User: The target is a nucleotidyltransferase from Gammaproteobacteria, possibly just one domain: MPEQQLSVDVLRKALASLKKAVAKHKDEYVRDAAIRRFEYAYELTYQRLKYCLVQDEGIAQVRRLSRKDLIRLAAEKGLIENAAAWFDYHAARNEAYEHNDETAERIYLIAARFLPDANLLLAELERRNAKPG

The starting design is a 68-residue minibinder: MSVEEEAEELEEEVEEAARKILDGLFELASEFASRGNVEGAEAVERLIDAVMDEAAEILDEIARRRRQ

Computed backbone of the complex, before any changes:
Amino acid sequence: MPEQQLSVDVLRKALASLKKAVAKHKDEYVRDAAIRRFEYAYELTYQRLKYCLVQDEGIAQVRRLSRKDLIRLAAEKGLIENAAAWFDYHAARNEAYEHNDETAERIYLIAARFLPDANLLLAELERRNAKPG
Amino acid sequence: MSVEEEAEELEEEVEEAARKILDGLFELASEFASRGNVEGAEAVERLIDAVMDEAAEILDEIARRRRQ
């Protein structure tokens, strides 16, 4: 219980940080900052999905899933709403290691779209973290 | 108790023990992250993956023996 609250707090701070970068007047440095914050925030969301699914499905079942199948299962379990969008976030995170302006511009736009979907996940985690019953 | 019942109980015990370990590791990663220690958090996340790999291998081995 307390440990889940800390992970939710960490995610909340990471999303707030991404929001600040996306809200600033865009230049090359703001763009690159937003991409880096997106990479970190995405990995935090992935770890939260993994944690929740292990609780529901068991370790062996979750370990056998590809990242895409994990995302599909997370949508089935109500953690996220749009699996296809999350496939795009996954792909963008993998492409962030490429160093060219065209890729960086695309990832910046994806990072901006990620923010509302990640906040929906944060809200669901906060709901689950509230002491049920 | 049959061999199948013993294997099912062992699977449940391994799963429970591994989940307790993972819960602690997830908490530790969050503690590192909360302090701004990204490197520490990432190292613990790699350890989480390793524990899941090993636990899954053990569970799969028990399941294979249950069929024999």
């Amino acid at each position: 219980m307390p440990e889940q609250q800390l992970s939710v707090d960490v995610l909340r701070k990471a999303l707030a940080s991404l929001k600040k970068a996306v809200a600033k007047h865009k230049d090359e440095y703001v763009r690159d900052a937003a991409i880096r914050r997106f990479e970190y925030a995405y990995e935090l969301t992935y770890q939260r999905l993994k944690y929740c699914l292990v609780q529901d499905e068991g370790i062996a079942q979750v370990r056998r899933l590809s990242r895409k199948d994990l995302i599909r299962l997370a949508a089935e379990k109500g953690l996220i709403e749009n699996a296809a969008a999350w496939f795009d976030y996954h792909a963008a995170r993998n492409e962030a290691y490429e160093h060219n302006d065209e890729t960086a511009e695309r990832i910046y736009l994806i990072a901006a779209r990620f923010l509302p979907d990640a906040n929906l996940l944060l809200a669901e985690l906060e709901r689950r973290n509230a002491k049920p019953g | 108790m049959s061999v199948e019942e013993e294997a099912e109980e062992l699977e449940e015990e391994v799963e429970e023990a591994a989940r307790k370990i993972l819960d602690g590791l997830f908490e530790l990663a969050s503690e590192f992250a909360s302090r701004g220690n990204v490197e520490g958090a990432e190292a613990v996340e790699r350890l989480i993956d390793a524990v899941m790999d090993e636990a899954a291998e053990i569970l799969d081995e028990i399941a294979r023996r249950r069929r024999q």

Where do they meet?

Reply: Two binder helices lie against a mostly helical target surface, with nonpolar patches around Leu6, Tyr51 and Ile59 and positive charges at Lys50, Arg63 and Arg64. Nothing here is measured: structures and effects on binding are all model predictions. Replacements are always in the binder, and each candidate is compared with the current lead, initially the starting design.

User: What does A18P/F26V do? Ala18 grazes target Ile59, and Phe26 packs against target Tyr51.

Reply: Predicted affinity falls sharply, and no reliable pose emerges. Proline probably disrupts the first helix, while valine offers less packing surface.

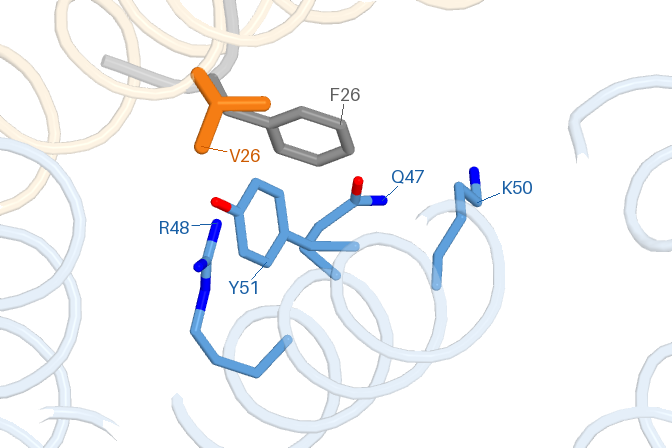
F26V overlaid on the earlier pose near target Arg48 and Tyr51, with the old side chain gray, the new orange and target residues blue. Here and below, any dashes link polar atoms that lie close in one sampled model; only those that persist from model to model count as bonds in the text.

User: And S30V/E31L? Both original residues touch target Leu6, and Ser30 also meets Ser7.

Reply: Predicted binding is essentially unchanged. Val30 adds target Val10, but Leu31 loses steady contact, so gains and losses may cancel. The lead stays.

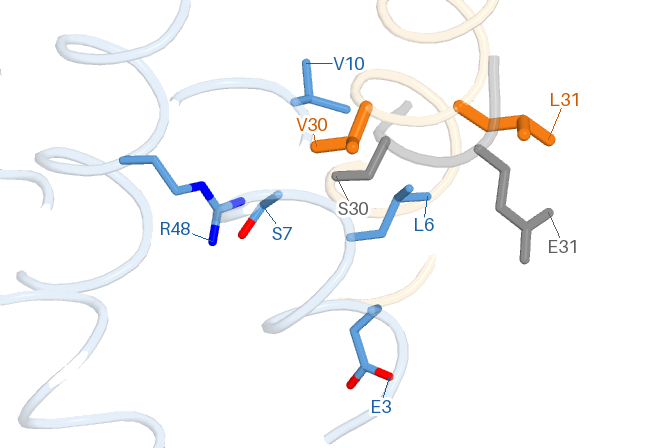
S30V/E31L near target Leu6, Ser7 and Val10.

User: What about A18R/R19E? Both positions brush target Ile59, and Arg19 also brushes Gln55.

Reply: The pair is predicted to be very harmful, leaving the binder's placement uncertain. Crowding at 18 or charge reversal at 19 could be responsible.

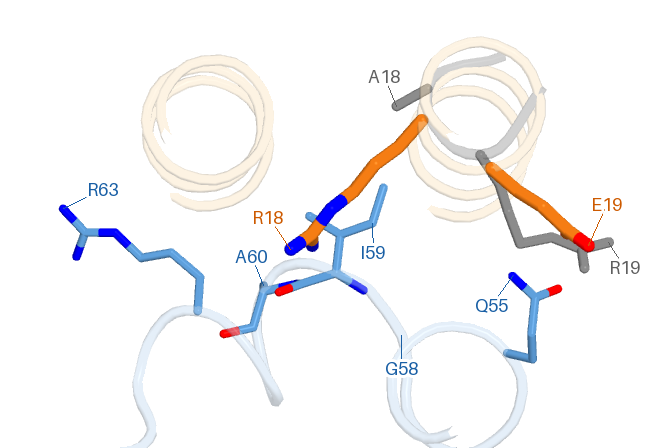
A18R/R19E overlaid on the earlier pose near target Gln55 and Ile59.

User: In E15L/A56L, Glu15 starts out hydrogen-bonded to target Ile59's backbone, and Ala56 rests against target Ala60 and Arg63. What happens?

Reply: Predicted binding is greatly reduced, with no dependable pose. Leucine's side chain cannot make that hydrogen bond, and it may be too bulky at 56.

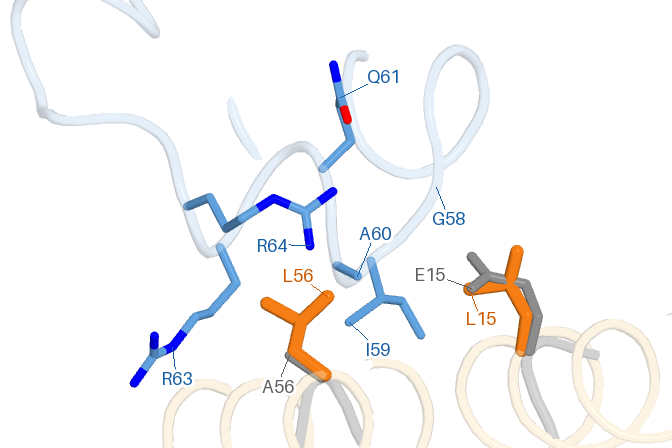
E15L/A56L overlaid on the earlier pose near target Ile59, Ala60 and Arg63.

User: How does R19P/S30I fare? Arg19 skims target Gln55 and Ile59, while Ser30 meets target Leu6 and Ser7.

Reply: Predicted affinity falls steeply, and the model cannot place the binder confidently. A proline within the helix is the likelier cause, since valine, which resembles isoleucine, is tolerated at 30.

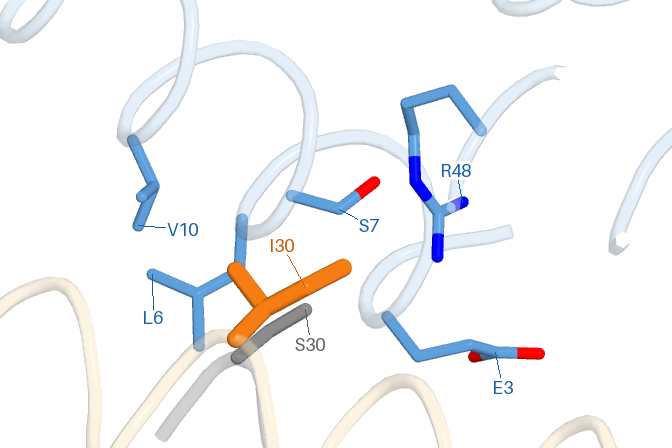
S30I overlaid on the earlier pose near target Leu6 and Ser7.

User: And R19K/M52F? Beyond Arg19's light contacts, Met52 packs against target Lys50, Val54, Ile59 and Val62.

Reply: Predicted binding is improved, making this the current lead. The pose shifts: Lys19 and Phe52 both meet target Val54, Phe52 keeps Lys50, and binder Phe26 gains target Leu6 and Arg48. The rigid new ring may reseat the helices, though neither replacement is tested alone.

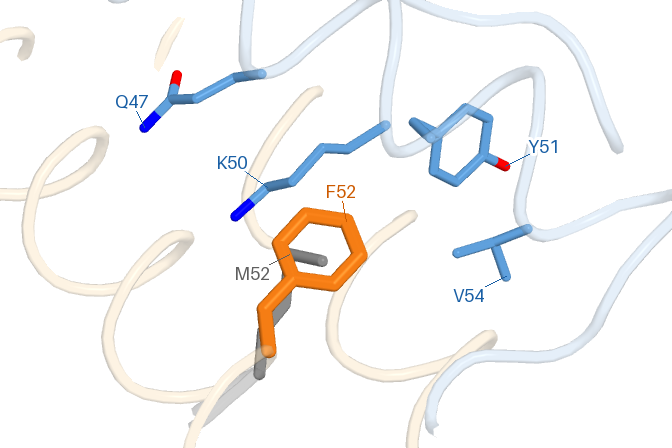
M52F near target Lys50 and Val54, with the old binder overlaid on the new pose.

User: What of S30D/I48L? Ser30 now hydrogen-bonds to target Ser7 and Asp9, and Ile48 grazes target Gln47.

Reply: This candidate is predicted to be harmful. Leu48 still only grazes Gln47. Asp30 makes hydrogen bonds but sits close to target Asp9, so repulsion between like charges may outweigh them.

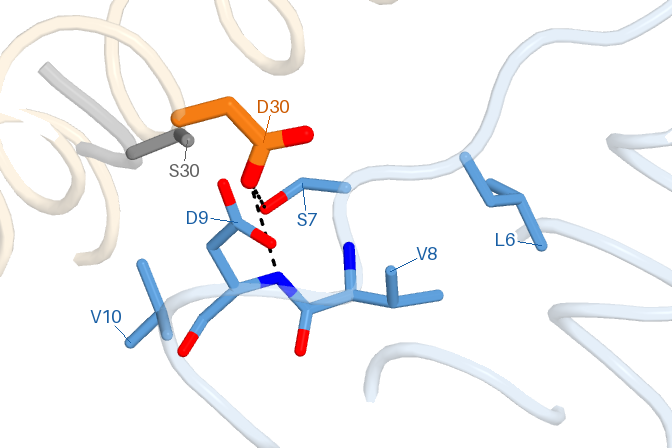
S30D near target Ser7 and Asp9.

User: Take F26I/D53E. Phe26 contacts target Leu6, Arg48 and Tyr51, and Asp53 forms a salt bridge with target Arg63.

Reply: Predicted affinity falls. Glu53 preserves the bridge, whereas Ile26 keeps Tyr51 and adds Ser7 but loses Leu6 and Arg48. Isoleucine probably spans this patch less well than a broad ring.

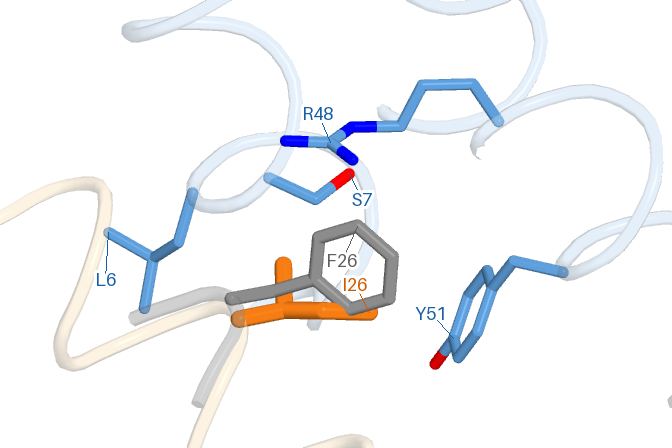
F26I near target Leu6, Arg48 and Tyr51.

User: What if F26Q/D53Q replaces that same ring and salt-bridging aspartate?

Reply: Predicted binding is reduced heavily. Gln26 retains only target Tyr51, and neutral Gln53 scarcely reaches target Arg63. Losing both packing and charge pairing plausibly explains the larger drop.

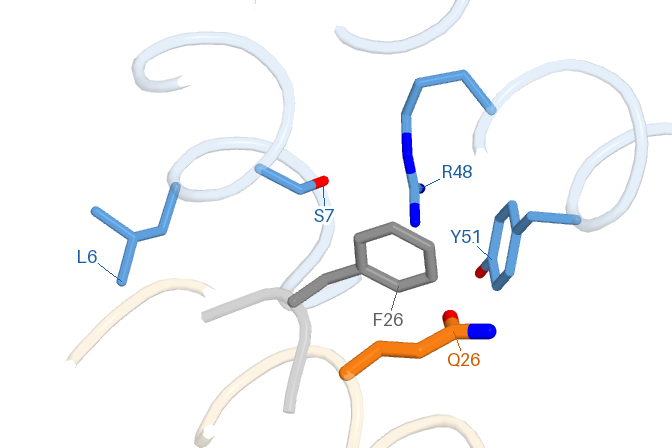
F26Q near target Leu6, Arg48 and Tyr51.

User: How about K19Y/E27I? Lys19 lies against target Val54, and Glu27 against target Met1.

Reply: It is predicted to be strongly harmful, and no convincing pose forms. Tyrosine may fit poorly where a flexible chain lay, but the cause is unresolved.

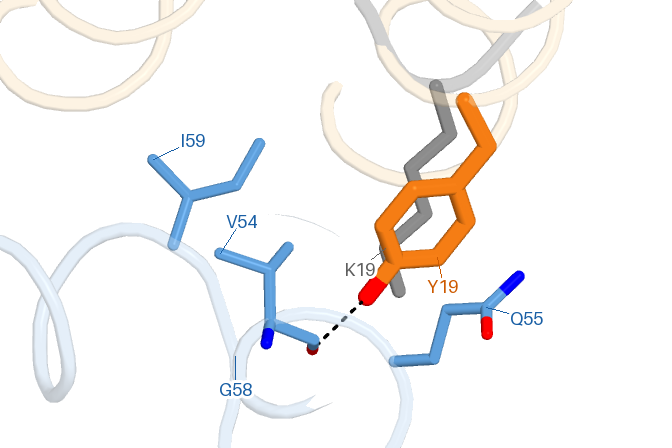
K19Y near target Val54, Gln55 and Ile59.

User: And A41F/F52L? Ala41 lightly touches target Tyr40, while Phe52 packs against target Lys50 and Val54.

Reply: Predicted affinity falls a long way, and the docking becomes uncertain. A ring may crowd position 41, or leucine may underfill the space at 52.

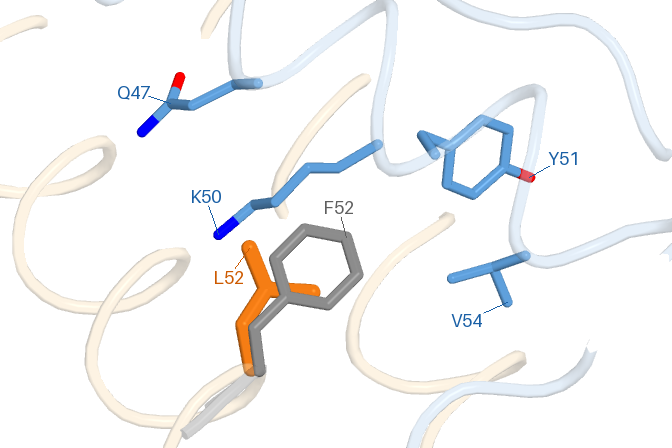
F52L overlaid on the earlier pose near target Lys50 and Val54.

User: What follows from K19L/D53Y, given Lys19's contact with target Val54 and Asp53's bridge to target Arg63?

Reply: Predicted binding is much reduced. Leu19 moves to target Ile59, and Tyr53 packs against Arg63 without pairing its charge. The missing salt bridge probably contributes.

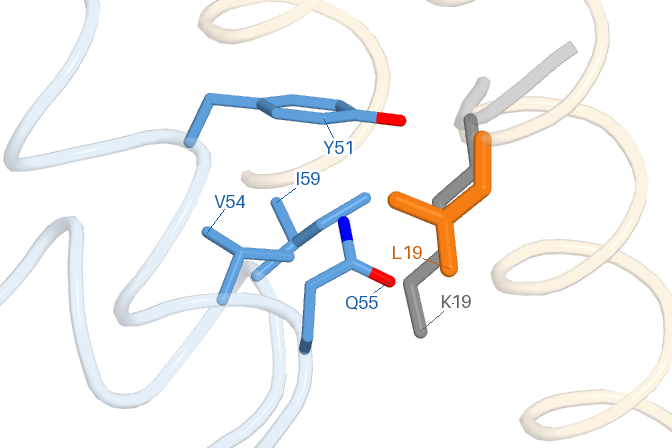
K19L near target Val54 and Ile59.

User: Consider E27F/A29I. Glu27 touches target Met1, and Ala29 just reaches target Val10.

Reply: The pair is predicted to be very harmful, with no trustworthy pose. Added bulk might obstruct docking, but the old contacts explain little.

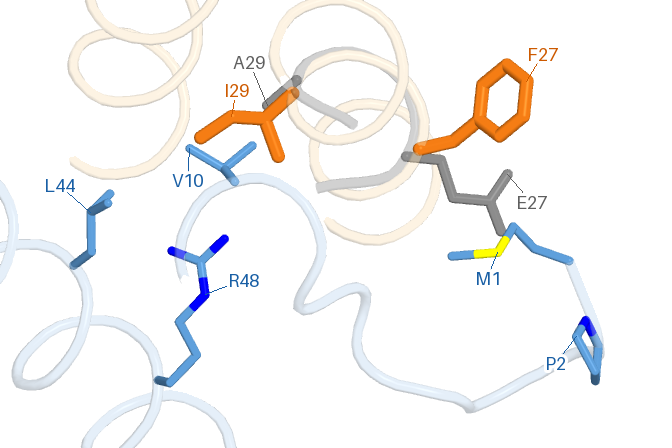
E27F/A29I overlaid on the earlier pose near target Met1 and Val10.

User: What does D23F/I48L do? Asp23 hydrogen-bonds to target Tyr51, and Ile48 brushes target Gln47.

Reply: Predicted affinity rises, and this becomes the current lead. Phe23 packs against target Tyr51 and Gln55, Leu48 also meets Tyr51, and binder Lys19 and Leu22 gain target Ile59. Enclosing the tyrosine in nonpolar side chains seems worth more than the lost hydrogen bond, though the credit cannot be divided.

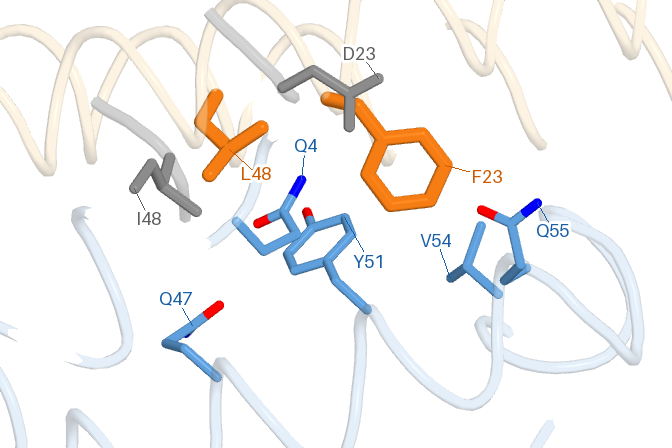
D23F/I48L near target Tyr51 and Gln55.

User: And A33K/E57D? Ala33 touches target Val10, while Glu57 has no steady partner.

Reply: These are predicted to be helpful, and both carry forward into the current lead. Lys33 keeps Val10 and reaches target Leu44, probably using its hydrocarbon stem. Asp57 and binder Asp60 both gain salt bridges with target Arg63. Either packing or charge pairing could explain the gain.

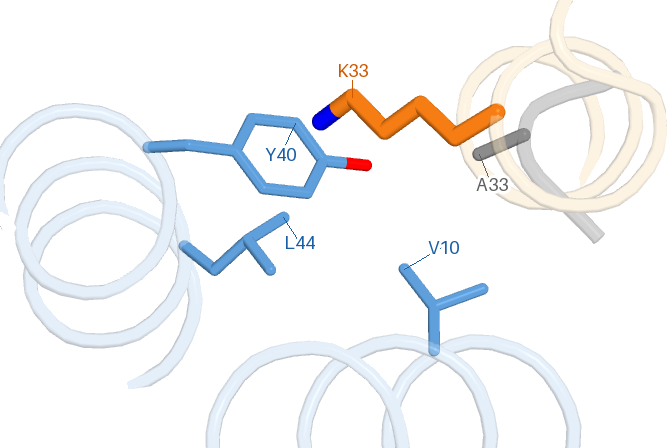
A33K near target Val10 and Leu44.

User: What about E27H/D57V? Glu27 now skims target Glu3, Gln4 and Leu6, and Asp57 pairs with target Arg63.

Reply: Predicted binding is sharply reduced. The pose changes, and neither new residue holds a steady contact. Removing a negative charge beside Arg63 may contribute, although earlier leads manage without that bridge.

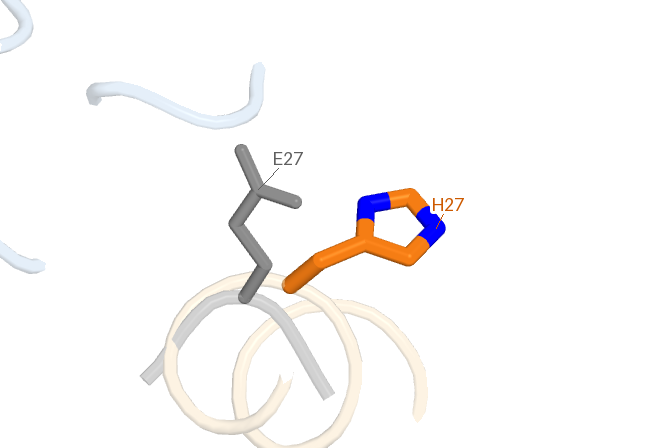
E27H with the old binder overlaid on the new pose and no target residue close enough to draw.

User: How does E27D/V44A compare? Glu27 has those same faint contacts, and Val44 has no lasting ones.

Reply: It is predicted to be harmless, with no clear gain, so the lead stays. Asp27 touches target Glu3 despite their like charges, and Ala44 makes no steady contact. Both positions seem peripheral.

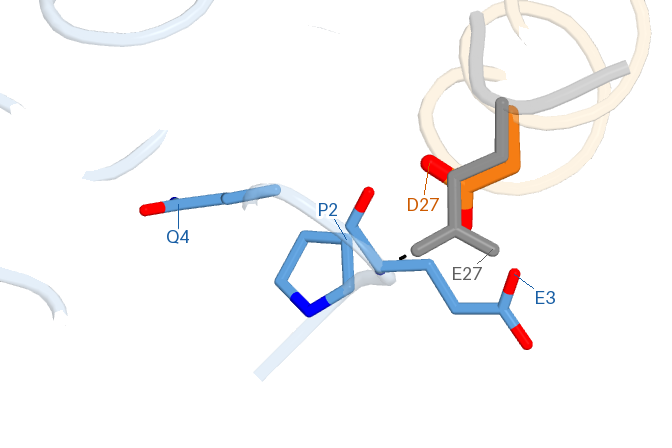
E27D near target Glu3 and Gln4.

User: And E9R/S34E? Glu9 has no steady target contact, and Ser34 grazes target Leu6 and Val10.

Reply: Predicted binding is about unchanged, so neither is kept. Arg9 finds no partner. Glu34 touches target Val10 and forms a salt bridge with Lys13, but repulsion from target Asp9 may offset this.

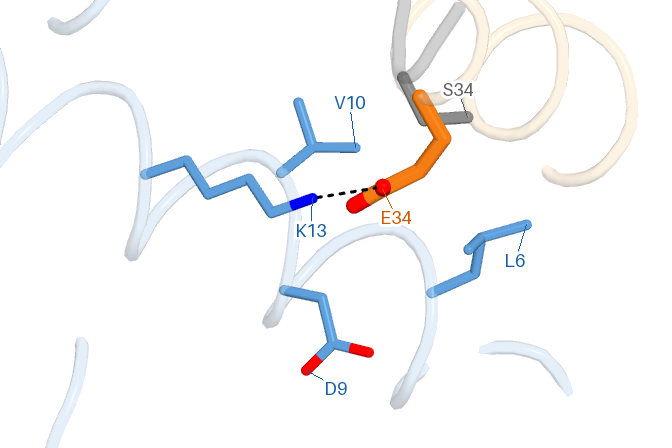
S34E near target Asp9, Val10 and Lys13.

User: Which design is best overall?

Reply: The one carrying R19K/D23F/A33K/I48L/M52F/E57D: MSVEEEAEELEEEVEEAAKKILFGLFELASEFKSRGNVEGAEAVERLLDAVFDEAADILDEIARRRRQ

Its predicted binding is greatly improved over the start, and its interface is modelled with confidence.

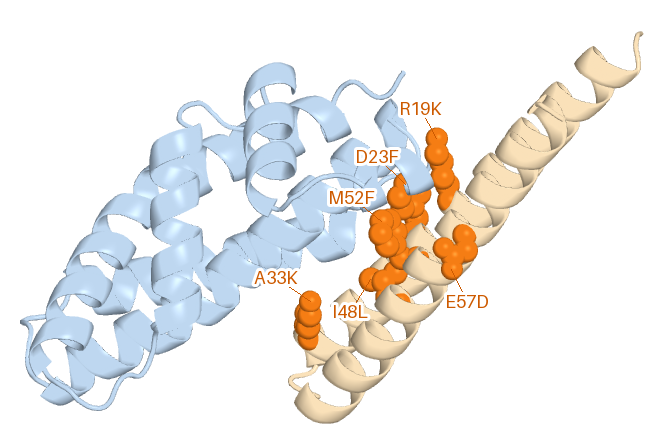
The final complex, with the target pale blue, the binder pale orange and changed side chains as orange spheres.

User: So what does this target want from a binder?

Reply: The predictions favor a nonpolar cluster around target Tyr51, built from binder Leu22, Phe23, Phe26, Leu48 and Phe52. Beside it, they favor acidic residues at binder positions 53, 57 and 60 facing target Arg63, with Asp60 also reaching target Arg64. Lysines suit binder position 19, against target Val54 and Ile59, and position 33, against target Val10 and Leu44. Binder Glu15 holds target Ile59's backbone, and small Ala56 fits against target Ala60.

They disfavor prolines in the first helix, smaller side chains in place of the binder's rings at 26 and 52, loss of the charges facing target Arg63, and an acid at binder position 30 beside target Asp9. Added bulk at the binder's alanines 18, 29, 41 and 56 also looks risky. Because all replacements come in pairs, these single-position preferences remain inferences.